Designing a minibinder against a methyltransferase domain protein

The target is a histidine-specific methyltransferase SAM-dependent domain-containing protein from Candidatus Pelagibacterales. Its binding site is made mostly of helices and loops, with a mix of aromatic, polar and charged side chains.

Target sequence: MKSFLKEASLGLSKKNKKLSSKWFYDFHGSKLFEQITKLEEYYPTRTERKILKDNKIEIANRIGKSAVLIEPGAGDIKKIAIFLSNLDKPKKFIPLDISEDYMTKISQSFKRKFPKVAITPKGYDFSGNNKLPFKINSSENIIIFFPGSTIGNFEKKDAVKFLKMLKSKFKAKKIIIGVDLVKDIPTLISAYDDKKGVTAKFNKNILQRINTELGGDVNLNSYKHLAIYNKSKKRIEMRLKSKNNNTIRINGSKYLIKKNEEIHTENSHKYTIKSFKNLANEAGWKIEKTWVDNKKLFSVHCLNLAL

The binder has 73 residues and meets the site through its second and third helices, the loop between them and a C-terminal tail.

Starting binder sequence: MISDAEFIAYAKTLSDAELDALFERLFNREWALPSNPAARAETIALYRQAKRILDELARRGNLREYYLGYRRR

A model of the two together, with the target as the first chain:
């Protein structure tokens, strides 16, 4: 797993500076993201949960017996718990997260709610080509749960590689995946630039981490949070725009930041049902079923292996 | 300024509700500090103290879900 030190140093050394969004999620970032999910502007979380709740019986039936459920990027059990009680004798739950330090709480909460289902949390950075931290039994009914439109955080080529990896490395039989949909630009931007400024704090948290973890000297007030919609790529981009000429120090190394220079911190690609179908097909998956909310804001899909 | 060991001992005397409230206060104070060299030592101290509260909640088995883990959108 690449360290925050290495990735931040590399990202700030480039002409087009970037800091990977995976580094938002220390304990501060996780708290801020929880606040984001409760914002009126942030429709994705509540919309996905409603889709899962409204369709939990059909989702469970399509998953089938004796499932081994794997959730890459699981920070809690809230979404998987929606349909887990409807599953036919689920065998095991494997939440994957890059932070192992806090996995104990997930296990305790899960065991209390689902005492007959084994839980095996594992540290894993699914955004790279990393070795699996566990052995796969390909004869088992391996099901991936990948909610939250996290697929949209990948560039298209990397999203295809990730979905291929779920087939080749995880030996997954099916994927239950949440995908945010294209819609009017004001709704999209508002979801990433709320009036209360919680998302702005979330974005700036990556600079705060440079200060607290990497010996940095960043003045957070020198940066403005931006959420923009890139029409050609059909994605929200989060960026930090520098208000002045300044530097960012990381363990003694200095990186020059010009006035009006932007640091790219997040992509969230938005799909149509057709464009997501095409992405899945390119990766060797086909859509078995799609569920959409009444306002067509968000989608959940069951993918199975293409011939 | 209270030592790290003294803070850990203090945290053990608090209820879960008091720990949650203290975490909120530390979180808010850290974000209220100016981002300059004069405030750096206090910023790091508040960050460390917030982490010690989460460590104690985890030791009790009572760490709240939203303080956990990596999430993407």

All structures and binding effects here are computed estimates, which only experiments could confirm. Each design is compared with the parent sequence, meaning the best one so far.

What does A50Q/Y70R do in the third helix and tail? This design is predicted to bind more tightly. Binder Gln50 keeps alanine's contact with target Phe27, and its amide adds a hydrogen bond to target His28. Binder Tyr70 lies against target Lys22, Tyr25, Ile98 and Phe126, whereas Arg70 sits by target Gly75 and forms a salt bridge with Asp76, despite the nearby Lys79. Either new polar contact could explain the gain, and both substitutions enter the parent sequence.

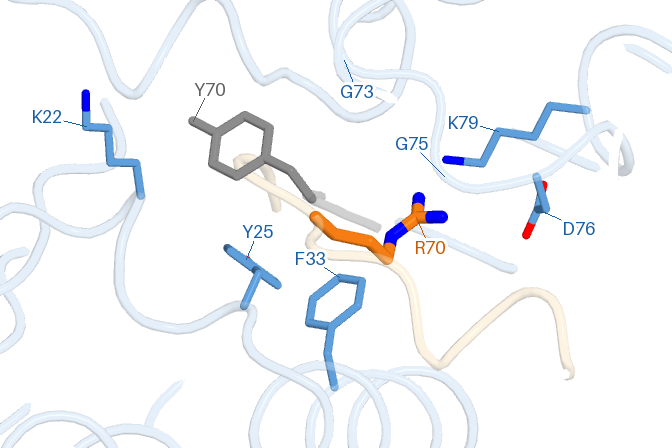
Y70R near target Tyr25, Gly75, Asp76 and Lys79, with the old side chain gray, the new one orange and target residues blue. The close-ups each come from a single predicted structure, whose polar contacts are dashed; some don't hold up in repeat predictions, and the text doesn't count them.

How does E24D/K51F fare in the second and third helices? Computed binding goes down sharply. In the parent, binder Glu24 pairs with target Lys31, and binder Lys51 with target Asp101. Aspartate has a shorter reach and phenylalanine has no charge, so both salt bridges may suffer, but the model cannot place this design reliably enough to tell. The parent stays.

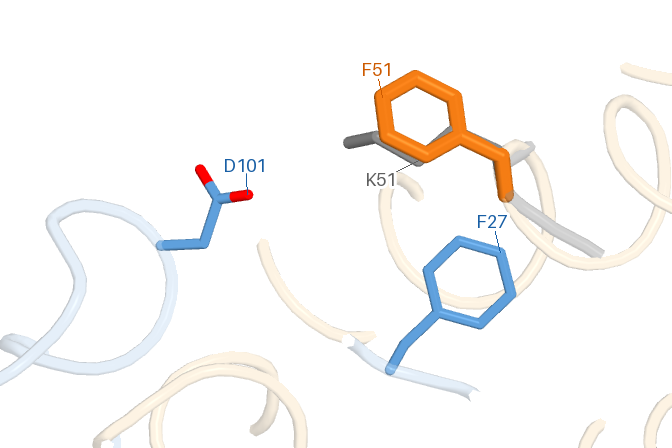
K51F, laid onto the parent's pose, near target Phe27 and Asp101.

What about L63I in the tail? It is predicted to be beneficial. With its branch closer to the backbone, the side chain moves from target Asp101 and Tyr102 to Lys105. Elsewhere, binder Glu65 gains contact with target Lys78, and binder Tyr47 trades a hydrogen bond with target Glu213 for one with Asp26. The benefit may come from this wider adjustment, and Ile63 is carried forward.

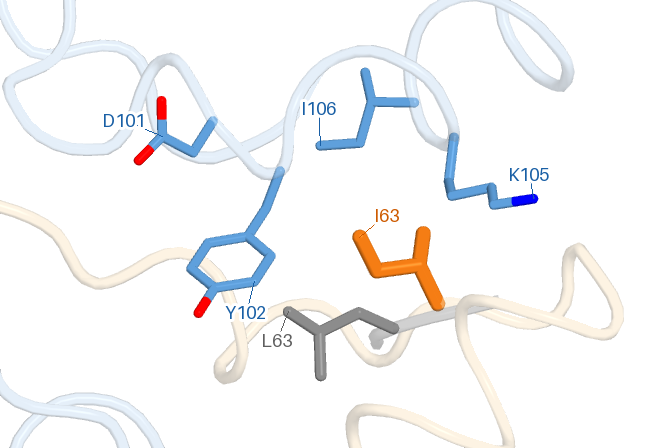
L63I beside target Asp101, Tyr102, Lys105 and Ile106.

What follows from W31L/R73Y, in the second helix and at the tail's tip? The design is predicted to bind much more weakly and is set aside. In the parent, binder Trp31 rests against target Lys201, Asn205 and Leu220, while binder Arg73 touches target Phe33 and Tyr192 and pairs with Glu266. Losing the broad ring or the positive charge could be costly, though no dependable bound structure emerges to show which.

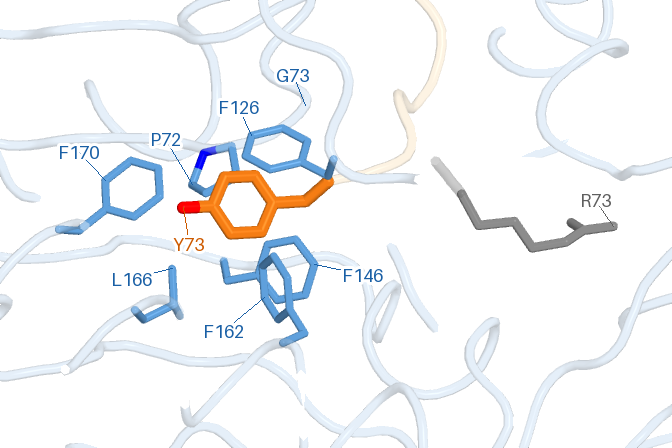
R73Y, laid onto the parent's pose, with target Pro72, Gly73, Phe126 and Phe146.

What does K51F do alone? It is computed to be strongly unfavorable, so lysine stays. Both side chains touch target Phe27, and the current parent no longer shows the salt bridge to target Asp101. Some tail contacts disappear, including binder Leu68 with target Ile106, but others form, and the contacts do not readily explain so large a loss.

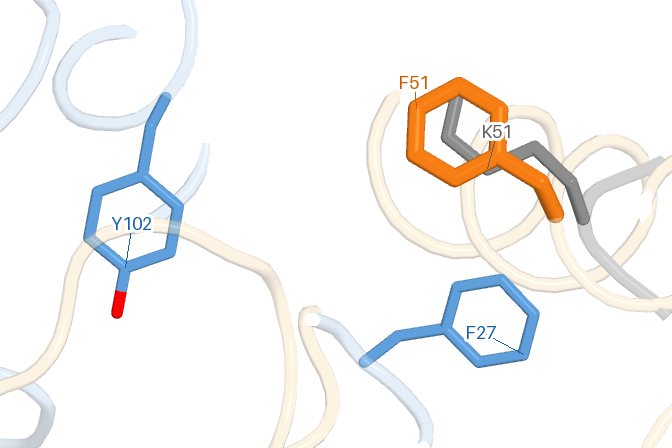
K51F beside target Phe27 and Tyr102.

How does the tail respond to Y67L/L68W? Computed binding goes down. Binder position 67 leaves target Tyr102 for Phe27, while binder Trp68 keeps target Ile106 but exchanges Tyr102 for Asp76. Binder Arg70 loses its salt bridge to that aspartate, perhaps because the bulky indole intrudes. Neither substitution is kept.

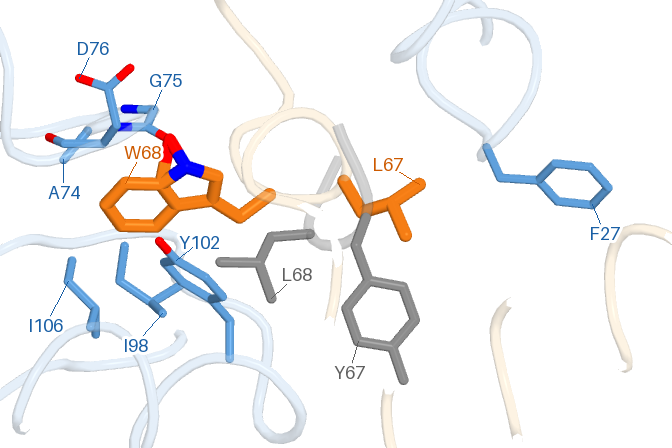
Y67L/L68W among target Phe27, Asp76, Tyr102 and Ile106.

What happens with L54F in the third helix? It is predicted to be very harmful, and leucine remains. Binder Phe54 still touches target Phe27 and also reaches Tyr102, while binder Tyr47 loses its hydrogen bond to target Asp26. The larger ring may disturb how the helix sits, a reminder that an added contact need not mean a better fit.

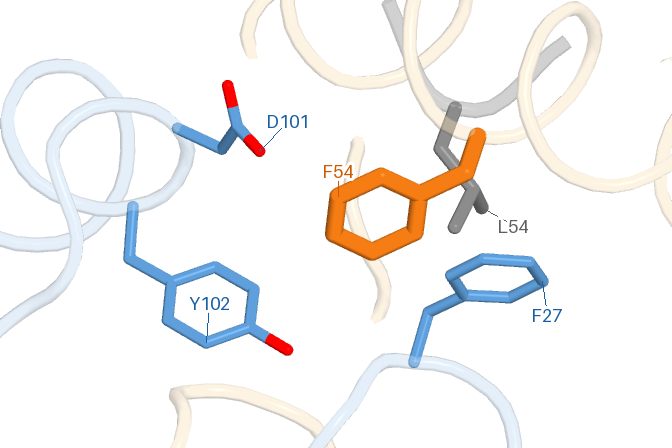
L54F near target Phe27, Asp101 and Tyr102.

Where does W31E/G69S lead? The pair is predicted to be highly deleterious and is dropped. Glutamate puts a small, charged group where binder Trp31 covers target Lys201, Asn205 and Leu220. In the tail, binder Gly69 only grazes the target, but it may allow a bend that serine disfavors. Both ideas are tentative, since the design's placement is uncertain.

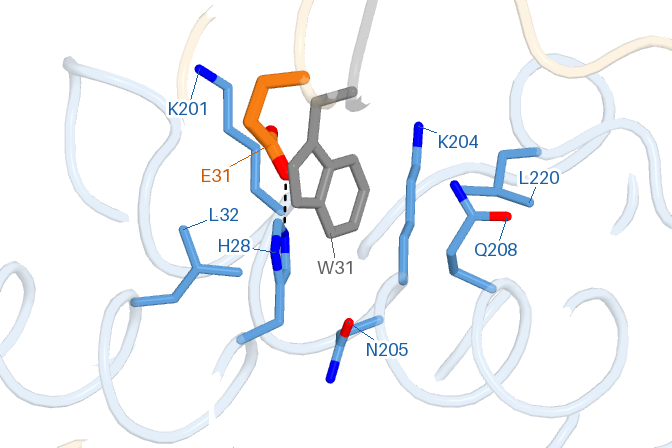
W31E with target Lys201, Asn205, Gln208 and Leu220.

And W31F/L68Y? This design is predicted to bind far more weakly. Binder Phe31 touches target Leu32 and Lys201 but no longer Asn205 or Leu220, and binder Tyr68 swaps target Ile106 for Ser99. The binder shifts, and its Arg70 loses the salt bridge to target Asp76. A smaller ring may not replace tryptophan, although either substitution could be responsible. The parent is unchanged.

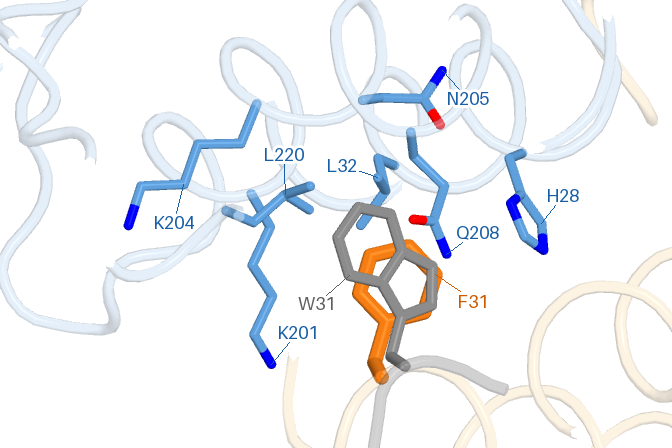
W31F among target Leu32, Lys201, Asn205 and Leu220.

What is the effect of E30L/R71S, in the second helix and tail? Computed binding goes down steeply. Binder Glu30 hydrogen-bonds to target His28, whereas Leu30 merely brushes target Gln208. Binder Ser71 makes a backbone hydrogen bond to target Thr150 but gives up arginine's salt bridge with target Asp125. The binder also shifts, possibly because these polar anchors are gone, and the pair is discarded.

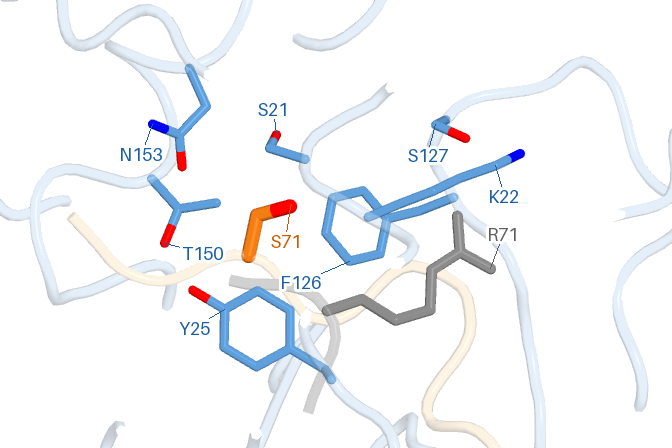
R71S near target Lys22, Tyr25, Phe126 and Thr150.

How does E24S compare? It is computed to be very unfavorable. Binder Glu24 forms a salt bridge with target Lys31, while the short, uncharged serine finds no lasting partner. This suggests that the bridge matters, and it is consistent with the earlier aspartate design, though K51F clouds that comparison. Glutamate stays.

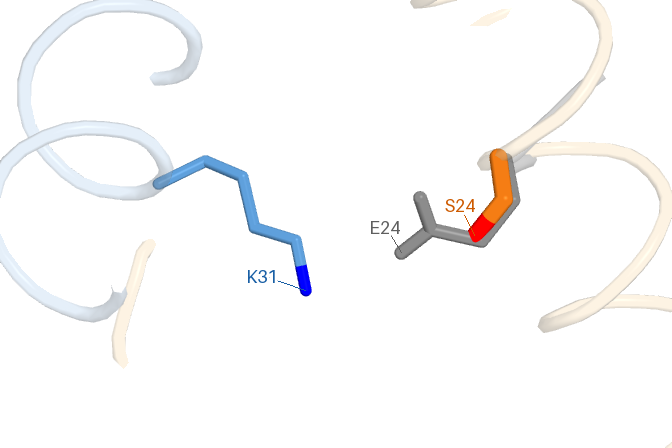
E24S beside target Lys31.

What comes of S35M/Y67I, in the connecting loop and tail? The design is predicted to bind much more weakly and is not retained. In the parent, binder Ser35 touches target Asn219, and binder Tyr67 lies against target Tyr102. Methionine may crowd the loop, or isoleucine may miss the aromatic contact, but there is no trustworthy model of the complex to decide.

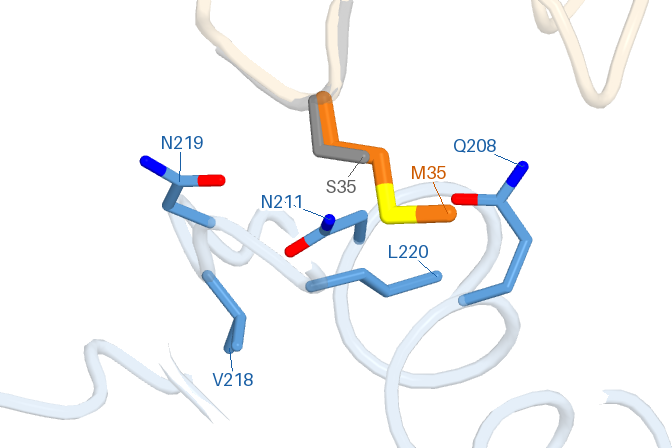
S35M, laid onto the parent's pose, near target Asn211, Asn219 and Leu220.

What does R72K do in the tail? It is predicted to be neutral. Binder Lys72 keeps contact with target Gly73 and Thr150 but lacks arginine's hydrogen bonds and its salt bridge with target Glu71. Those interactions may add little, or their loss may be offset by less repulsion from target Lys79. The parent keeps arginine.

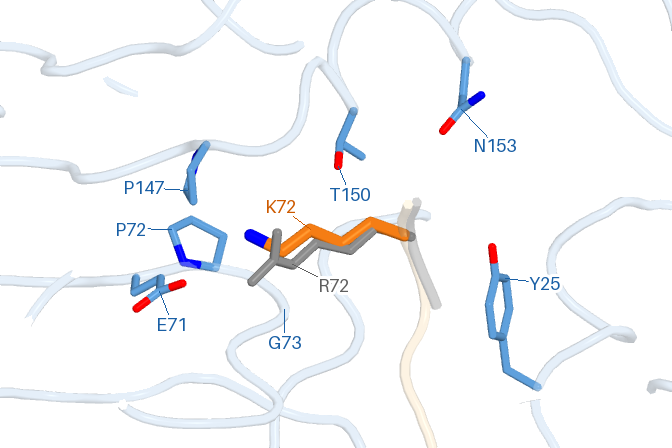
R72K among target Glu71, Gly73, Pro147 and Thr150.

How does the second helix take E30F/P34V? Computed binding goes up greatly. Binder Phe30 gives up glutamate's hydrogen bond but lies against both target His28 and Gln208. Where binder Pro34 has no stable contact, Val34 touches target Gln208 and makes a backbone hydrogen bond to Asn211. Binder Trp31 also gains contact with target Gln208 and a hydrogen bond to His28. The flat ring may cover this patch better than leucine, and removing proline may relax the helix, but neither effect is isolated. Both substitutions are kept.

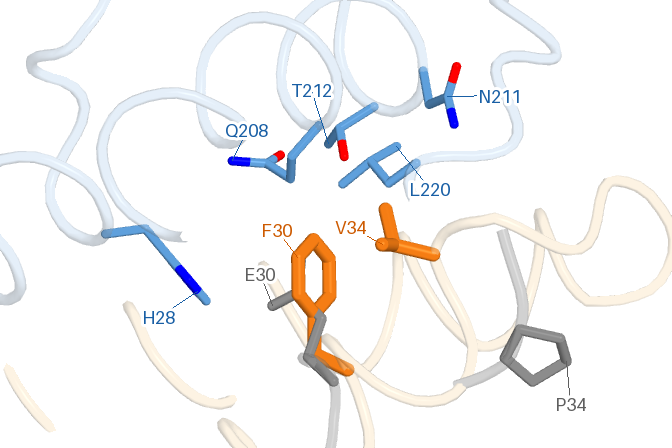
E30F/P34V beside target His28, Gln208 and Asn211.

The best design overall carries E30F/P34V/A50Q/L63I/Y70R. It is predicted to bind far more tightly than the start, and its interface is modelled with confidence.

Final binder sequence: MISDAEFIAYAKTLSDAELDALFERLFNRFWALVSNPAARAETIALYRQQKRILDELARRGNIREYYLGRRRR

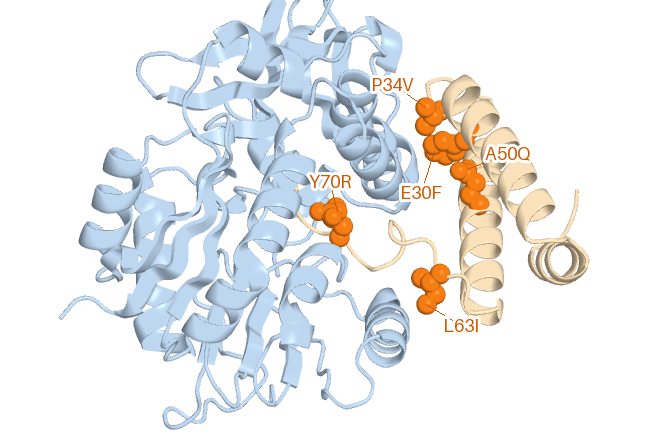
The final complex, with the target pale blue, the binder pale orange and the substituted side chains as orange spheres.

The predictions favor a binder whose helices surround target Phe27, His28 and Lys31. Single substitutions support an acidic Glu24 on the binder opposite target Lys31, and binder Lys51 and Leu54, rather than phenylalanine, against target Phe27. Paired substitutions suggest aromatic Phe30 and Trp31 with a compact Val34 on the binder near target Gln208, and a hydrogen-bonding Gln50 facing target His28. The binder's own Phe23, Phe27 and Tyr47 add aromatic contacts but are untested.

In the binder's tail, the predictions favor branched Ile63 and, less certainly, positive Arg70 and Arg73 facing target Asp76 and Glu266, while binder position 72 accepts lysine or arginine. On the evidence of pairs alone, they argue against shrinking binder Trp31, enlarging Ser35, Leu68 or Gly69, taking the ring from Tyr67, or removing the charge of Arg71 or Arg73.